Designing a nanobody against a bacterial PqqD family protein

The binder covers a surface of the PqqD family protein where helices lie beside a beta strand, mixing hydrophobic side chains with exposed backbone and charged groups. It reaches this surface with its CDR3 loop.

Target sequence: MKVTIPDDVVFRDLAGEAVILNLASGTYFGLNEVGTRMWHLLAEHGETEPVLATVLAEYEVEEAPLRQDLDALLHILVEKGLIVVTPEQTTTAR

Starting nanobody sequence: EVQLQASGGGLVQAGGSLRLSCAASGSIGIVIIWAWYRQSPGKERELVAKSRGGTTTYADSVKGRFTISNDAAKNTVDLQMNSLKPEDTAVYYCNAAIKKYVTFFSYIDDVWGQGTQVTVSS

Folding the sequences together gives this model.
Amino acid sequence: MKVTIPDDVVFRDLAGEAVILNLASGTYFGLNEVGTRMWHLLAEHGETEPVLATVLAEYEVEEAPLRQDLDALLHILVEKGLIVVTPEQTTTAR
Amino acid sequence: EVQLQASGGGLVQAGGSLRLSCAASGSIGIVIIWAWYRQSPGKERELVAKSRGGTTTYADSVKGRFTISNDAAKNTVDLQMNSLKPEDTAVYYCNAAIKKYVTFFSYIDDVWGQGTQVTVSS
Repeated sequence: MKVTIPDDVVFRDLAGEAVILNLASGTYFGLNEVGTRMWHLLAEHGETEPVLATVLAEYEVEEAPLRQDLDALLHILVEKGLIVVTPEQTTTAR
Repeated sequence: EVQLQASGGGLVQAGGSLRLSCAASGSIGIVIIWAWYRQSPGKERELVAKSRGGTTTYADSVKGRFTISNDAAKNTVDLQMNSLKPEDTAVYYCNAAIKKYVTFFSYIDDVWGQGTQVTVSS
């Protein structure tokens, strides 16, 4: 699964917590510390599995609940127009 | 998802009163800030009133005439508008900052209602 951030989406951290803005829609979105880490990793890697692997290494959390949280975050970000997801798994392998 | 539904707009004569109401529905979470904004033709949207934790803030142009209040049990916010003037004519928008929790992260959702027209005639 590939993730890209649209050009008109900007963000900055305030006291370790991200504030994300879609300049085209005027949508604001704020994240706590853990959510901010996941956001930065999504922006850096553009793929969900490296994000999962990194957070598992950095936090004392179980994989299944973390996968559910990452999926929830992706859904929210897509709904808000803050990321675009390209499901490579729906592309036929040839 | 959270939806805000605003109501109570309309036409009123100068010196009159209106009460705007806005209700949140859906997966609400915890509303941490309620606000009312307005926008007149050719002008930028401006903050009218804001409520955070019982602390209220008003634009100078409406102080003493407008009152924001909210009902946490009903997830509603009202704007009581008294002594209305023609310059109060605008589209009024309700807005909420809503904190939601997942398992390992939380987020603040900035949600807007549809505008409701307020027209004050002389």

All structures and binding outcomes here are computed predictions, and none comes from an assay. Numbering runs sequentially along each chain rather than following an antibody scheme. All mutations are in the binder, and residues numbered 100 to 110 belong to its CDR3. Each design is built on, and compared with, the best one so far, called the incumbent.

1. Does Gly29Phe + Val102Pro reduce the binder's predicted affinity? The binder's Gly29, in CDR1, has no lasting contact with the target, while Val102 rests against the target's Asp69. Yes, it reduces it sharply, and the starting design remains the incumbent. No reliable binding arrangement emerges. Both mutations restrict the backbone and could distort a loop, but their effects cannot be separated.

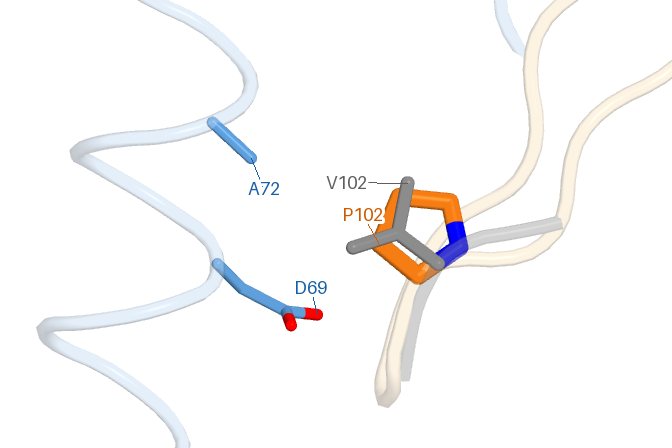
Val102Pro is shown near the target's Asp69 and Ala72, with the old side chain gray, the new one orange and target residues blue. Only one of the repeated predictions is pictured each time, with dashes for its possible hydrogen bonds; the text follows the consensus of the predictions, so the two can differ.

2. In which direction does Phe104Tyr + Asp110Asn push predicted binding? Phe104 nestles among the target's Val61, Pro65, Leu66 and Asp69, with a backbone hydrogen bond to Asp69, and Asp110 lies against the target's Tyr28. Upward, and this design becomes the incumbent. Those contacts persist, and Tyr104 adds a hydrogen bond to the backbone of the target's Glu62. The new hydroxyl may explain the gain, though removing the charge at 110 could also contribute.

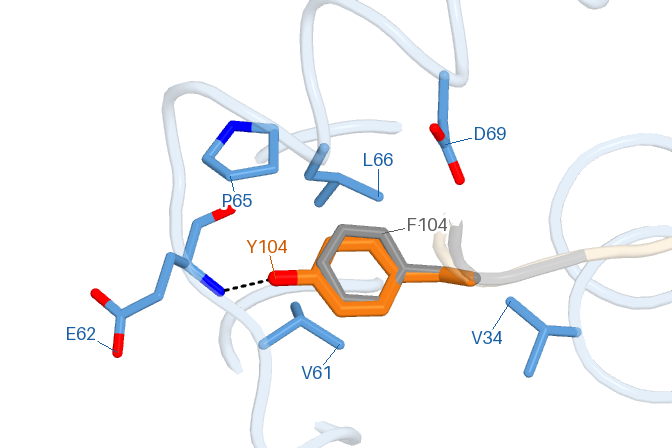
Phe104Tyr is shown with the target's Val61, Glu62, Pro65, Leu66 and Asp69.

3. Is Tyr107Val + Ile108Val a help, a hindrance, or neither for predicted binding? Tyr107 leans on the target's Phe29 and Ile76, and Ile108 pairs backbone to backbone with the target's Gly30. A major hindrance. The complex has no dependable pose. Valine is probably too short to cover the patch beneath the tyrosine ring, although this design alone cannot assign blame.

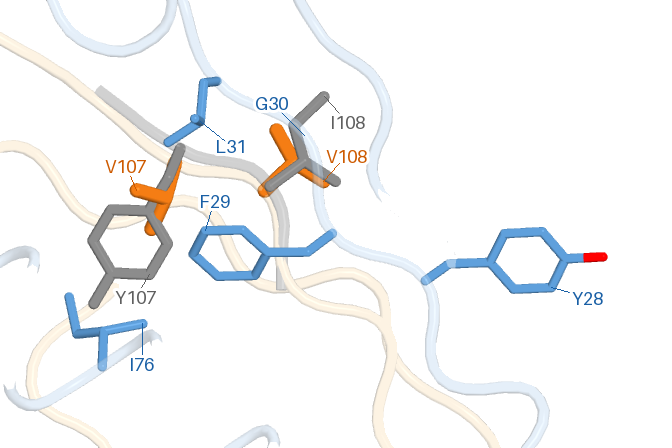
Tyr107Val + Ile108Val is shown beside the target's Tyr28, Phe29, Gly30 and Ile76.

4. What does Tyr107Trp, which enlarges the ring lying on the target's Phe29 and Ile76, do to predicted affinity? It lowers it. Tryptophan reaches the same partners, and Thr103 now touches the target's Pro65, so no lost contact explains the decline. The larger ring may simply fit less comfortably.

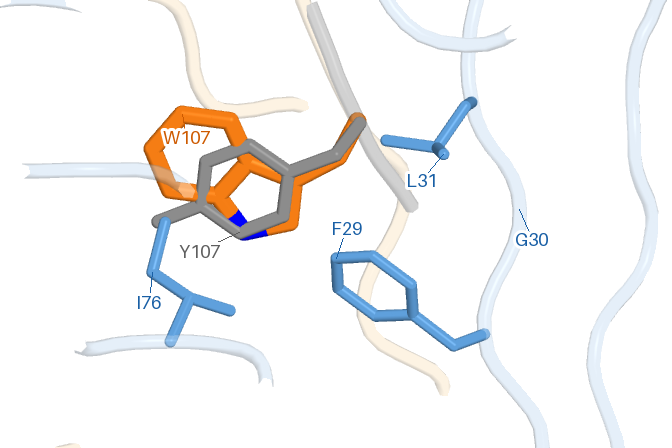
Tyr107Trp is shown with the target's Phe29, Gly30, Leu31 and Ile76.

5. Does Lys100Val, at a position with no persistent target contact, reduce predicted affinity? No, it raises it, and this design is the new incumbent. Valine also stays clear of the target, but Asp109 now packs against its salt-bridge partner, the target's Lys80. The benefit is probably indirect: a beta-branched residue may steady the loop in its bound shape.

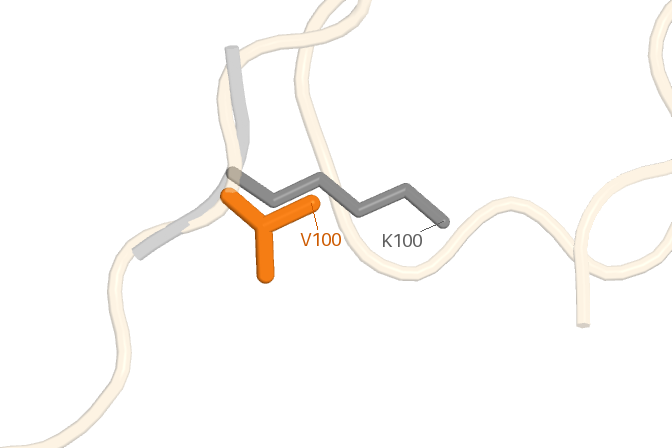
Lys100Val is shown with no target residue close enough to draw.

6. In which direction does Tyr107Gln + Ile108Leu push predicted binding? Tyr107 covers the target's Phe29 and Ile76, while Ile108 holds the target's Gly30 through its backbone. Steeply downward. No convincing bound arrangement is found. A flexible, polar glutamine seems a poor substitute for a ring on this hydrophobic patch, but the leucine may share responsibility.

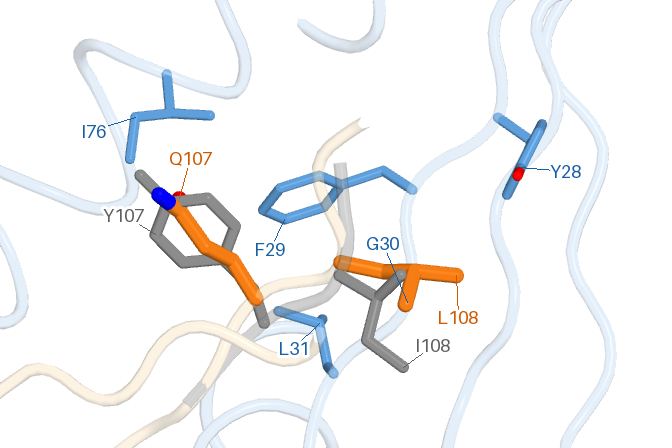
Tyr107Gln + Ile108Leu is shown near the target's Tyr28, Phe29, Gly30 and Ile76.

7. What is the verdict on Phe105Arg for predicted binding: help, hindrance, or neither? Phe105 occupies a pocket formed by the target's Leu31, Val34, Gly35, Met38, Asp69 and Leu73. A severe hindrance. The binder no longer finds a credible pose. Despite the nearby aspartate, the pocket is mostly nonpolar, and burying a long, charged side chain there is likely to be costly.

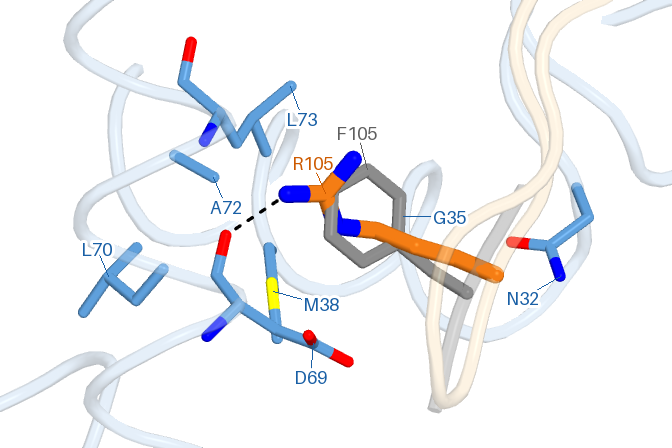
Phe105Arg is shown among the target's Gly35, Met38, Asp69 and Leu73.

8. What does Ile108Asn do to predicted affinity, given that Ile108 meets the target through backbone hydrogen bonding with Gly30? It lowers it. The backbone pairing survives, but Asn110 loses its contact with the target's Tyr28. Asparagine favors an extended strand less than isoleucine does, which may loosen this stretch of the loop.

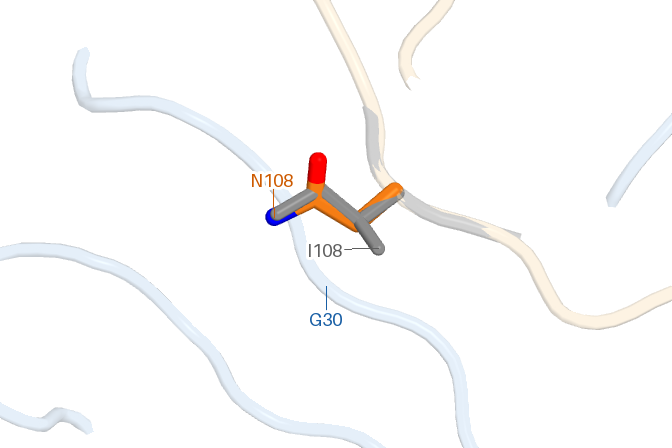
Ile108Asn is shown next to the target's Gly30.

9. Does Thr103Pro reduce predicted affinity? Thr103 hydrogen-bonds to the target's Asp69 through both its backbone and its side chain. Yes, it reduces it greatly. Proline still touches Asp69, but the hydrogen bonding is gone. It has neither a backbone NH nor a hydroxyl to offer the carboxylate, and its ring may also strain the loop.

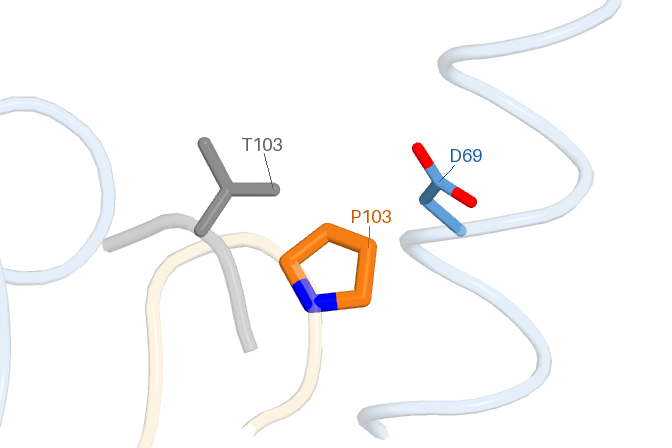
Thr103Pro is shown at the target's Asp69, with the old binder laid onto the new pose.

10. In which direction does Tyr107Lys, which replaces the ring against the target's Phe29 and Ile76, push predicted binding? Far downward. The binder settles into no trustworthy position. With no accompanying mutation, the loss belongs to position 107, where a slender, charged chain presumably cannot replace a broad aromatic face.

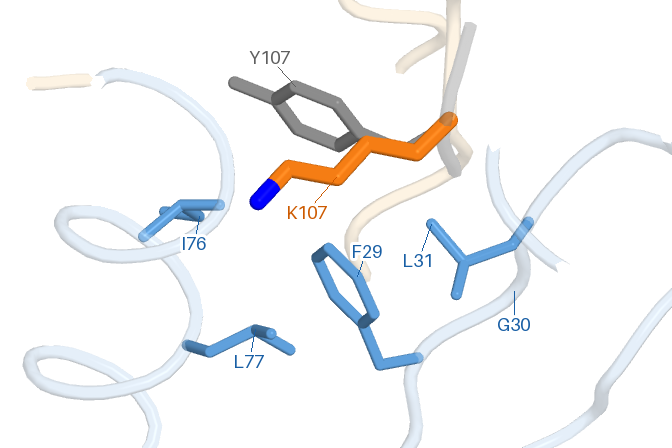
Tyr107Lys is shown near the target's Phe29, Ile76 and Leu77, with the variant laid onto the earlier design's pose.

11. Would Phe105Ile help predicted binding, hinder it, or do neither? Phe105 fills the target pocket lined by Leu31, Val34, Gly35, Met38, Asp69 and Leu73. It helps, and this design takes over as incumbent. Isoleucine keeps all those partners except Leu31 and adds a backbone hydrogen bond to Asp69. Val102 now reaches the target's Ala72, Thr103 touches its Pro65, and the Tyr104 backbone bonds to its Asn32, although the Ser106 side chain lets go of Asn32. A more compact hydrophobic residue seems to let the whole loop sit more snugly.

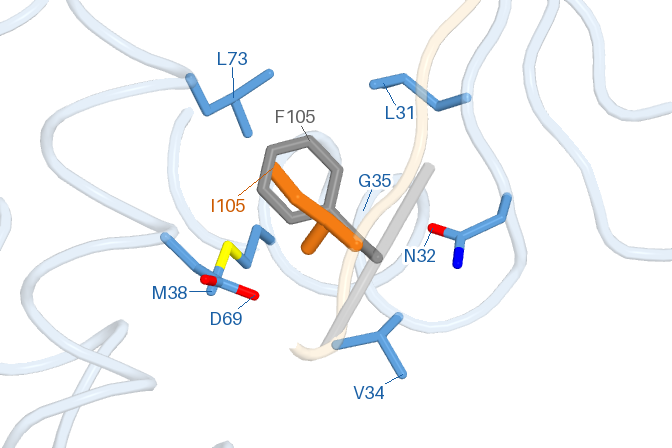
Phe105Ile is shown with the target's Leu31, Val34, Gly35, Met38, Asp69 and Leu73.

12. What does Ile105Asp do to predicted affinity? Ile105 sits among the target's Val34, Gly35, Met38, Asp69 and Leu73, with its backbone bonded to Asp69. It lowers it drastically. Aspartate touches the target's Asn32 and Val34 and hydrogen-bonds to the backbone of Val34 and Gly35, abandoning Met38, Asp69 and Leu73. Tyr107 and Asp109 gain contacts, while Val102 and Tyr104 lose some. The new interactions apparently cannot repay the loss of hydrophobic filling, and repulsion from Asp69 may add to the cost.

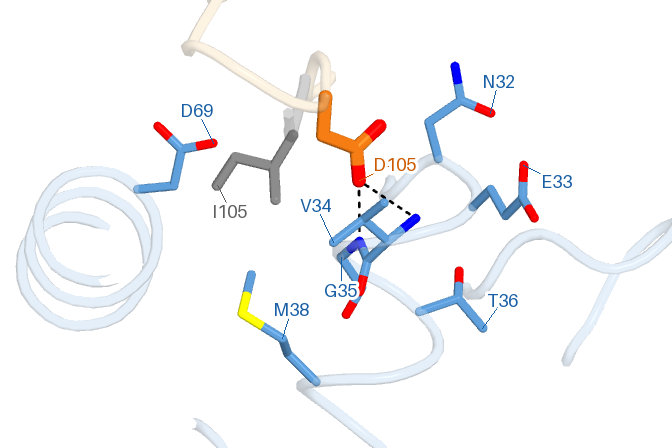
Ile105Asp is shown with the target's Asn32, Val34, Gly35, Met38 and Asp69.

13. Does Ile108Val + Asn110Thr reduce predicted affinity? Ile108 pairs with the backbone of the target's Gly30, and Asn110 touches the target's Tyr28 and by now bonds through its backbone to the target's Lys80. No, it leaves it about as is, and the incumbent stays. The old contacts remain, Val108 touches Tyr28, Thr110 hydrogen-bonds to the Tyr28 backbone, and Asp109 meets the target's Phe29. Extra contacts need not bring a gain. Valine's apparent acceptability at 108 also points to Tyr107Val as the main problem in design 3.

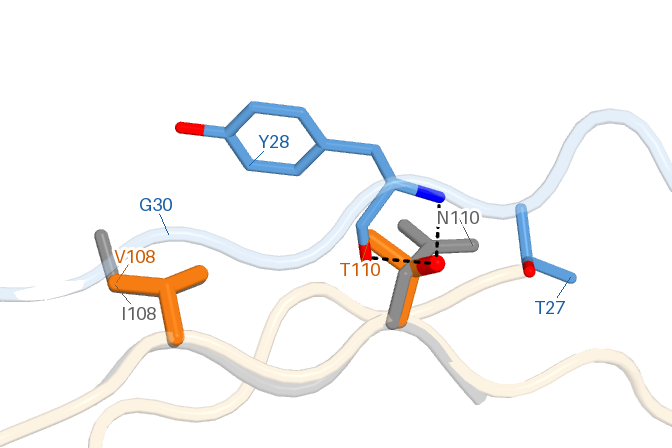
Ile108Val + Asn110Thr is shown alongside the target's Thr27, Tyr28 and Gly30.

14. In which direction does Ser106Trp push predicted binding, where the serine's backbone hydrogen-bonds to the target's Asn32? Nowhere; it stays roughly put, and the mutation is not kept. Tryptophan preserves the backbone bonds and spreads over the target's Glu17, Leu31 and Asn32. This position appears to have room for bulk but to contribute mainly through its backbone.

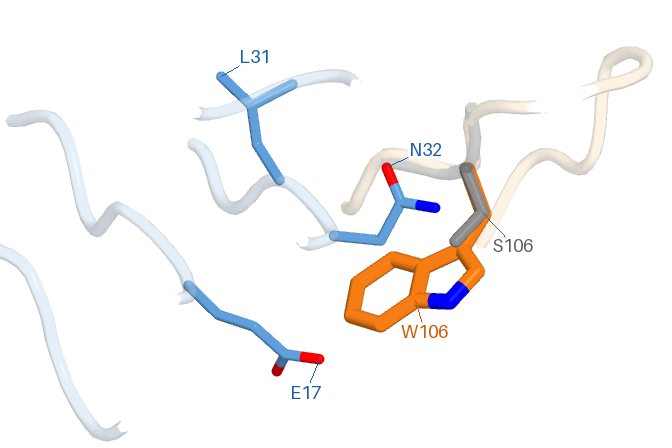
Ser106Trp is shown against the target's Glu17, Leu31 and Asn32.

15. Is Thr103Ile a help, a hindrance, or neither for predicted binding? Thr103 touches the target's Pro65 and bonds to its Asp69 by backbone and hydroxyl. Neither, really, so threonine stays. Isoleucine gives up the side-chain hydrogen bond, keeps the backbone one, and lies against the target's Pro65 and Gln68. Set beside Thr103Pro, this suggests that the backbone matters more than the hydroxyl, though the added packing may compensate.

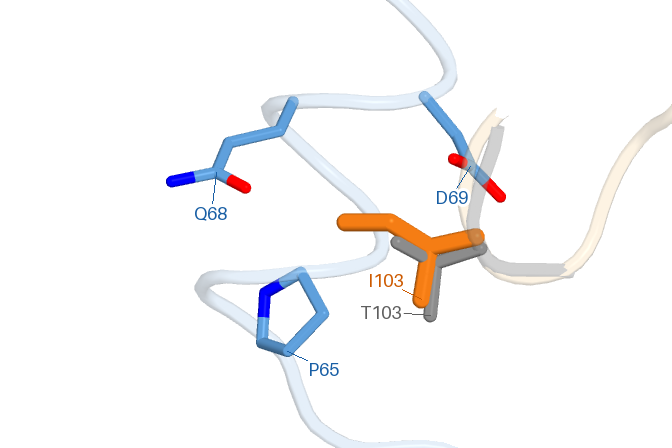
Thr103Ile is shown with the target's Pro65, Gln68 and Asp69.

16. What does Tyr104Phe + Ile105Met do to predicted affinity? Tyr104 lies among the target's Val61, Pro65, Leu66 and Asp69 with its hydroxyl bonded to the Glu62 backbone, and Ile105 fills the pocket by the target's Val34, Met38 and Leu73. It lowers it. Phe104 picks up Val34 but loses the Glu62 bond, while Met105 trades Val34 and Met38 for the target's Ala72. Ser106 regains its side-chain bond to the target's Asn32. The missing hydroxyl, the altered pocket fit, or both could be responsible.

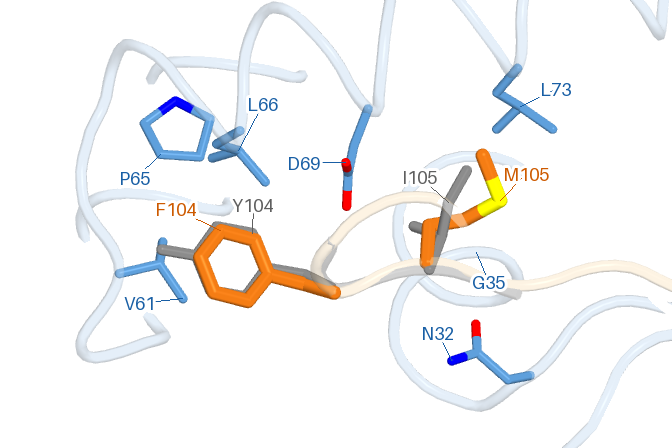
Tyr104Phe + Ile105Met is shown with the target's Gly35, Val61, Pro65, Leu66, Asp69 and Leu73.

17. Does Tyr107His, which puts a different ring at the target's Phe29 and Ile76, reduce predicted affinity? Yes, by a wide margin. The binder's placement becomes uncertain. Aromaticity alone seems insufficient: histidine is smaller and more polar than tyrosine and probably covers the patch poorly.

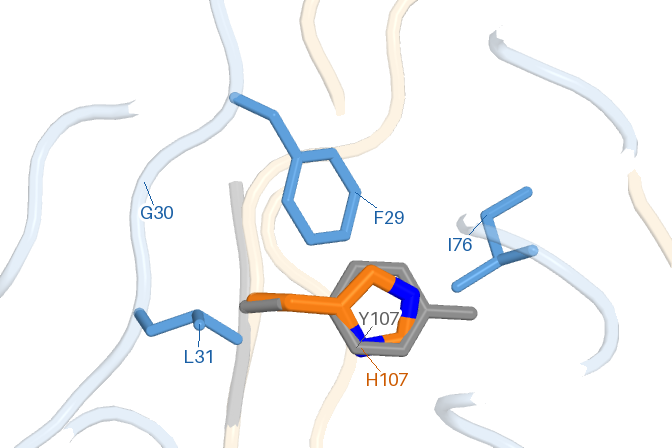
Tyr107His is shown near the target's Phe29, Gly30, Leu31 and Ile76.

18. In which direction does Tyr104Asn + Tyr107Ser push predicted binding? Tyr104 occupies the target's site around Val61, Pro65 and Leu66, and Tyr107 covers its Phe29 and Ile76. Strongly downward. No well-defined complex results. Small polar residues probably leave both hydrophobic sites unfilled, though the share of each mutation is unknown.

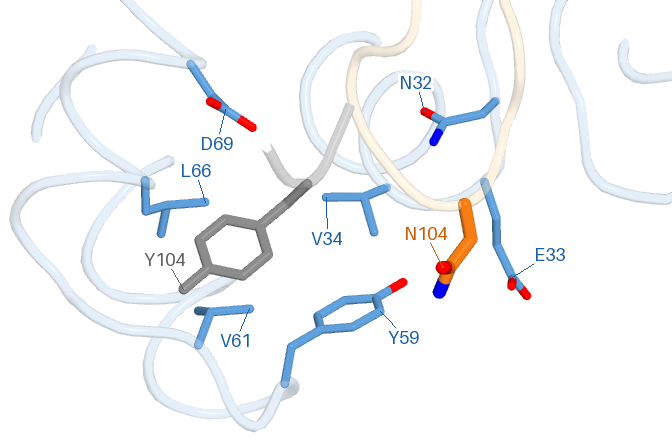
Tyr104Asn is shown near the target's Val34, Val61, Leu66 and Asp69, with the variant laid onto the earlier design's pose.

The best design overall is design 11, which carries Lys100Val + Phe104Tyr + Phe105Ile + Asp110Asn. It is predicted to bind far better than the starting nanobody, with moderate confidence in the modelled interface.

Final sequence: EVQLQASGGGLVQAGGSLRLSCAASGSIGIVIIWAWYRQSPGKERELVAKSRGGTTTYADSVKGRFTISNDAAKNTVDLQMNSLKPEDTAVYYCNAAIKVYVTYISYIDNVWGQGTQVTVSS

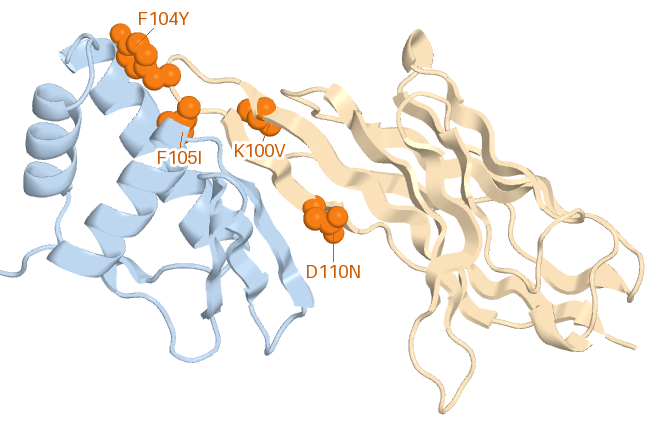
The whole final complex is shown with the target pale blue, the binder pale orange and the side chains that differ from the start as orange spheres.

For this target, the predictions favor a CDR3 anchored by side chains at 104, 105 and 107. At 104 they favor tyrosine, with its ring against the target's Val61, Pro65 and Leu66 and its hydroxyl reaching the Glu62 backbone, although this position was never mutated alone. At 105 they favor a compact hydrophobic residue for the pocket by the target's Val34, Met38 and Leu73, with isoleucine ahead of phenylalanine. At 107, over the target's Phe29 and Ile76, no replacement tried matches tyrosine.

Around these anchors, the predictions favor preserving backbone hydrogen bonds from 103 through 105 to the target's Asp69, from 106 to its Asn32, and from 108 to its Gly30. Beta-branched residues suit 100 and 108, while 103, 106 and 110 allow some variety. Asp109 keeps a salt bridge to the target's Lys80, but its importance is untested. The changes to avoid are a charge of either sign at 105, proline at 103, asparagine at 108, and a smaller, charged or bulkier residue at 107.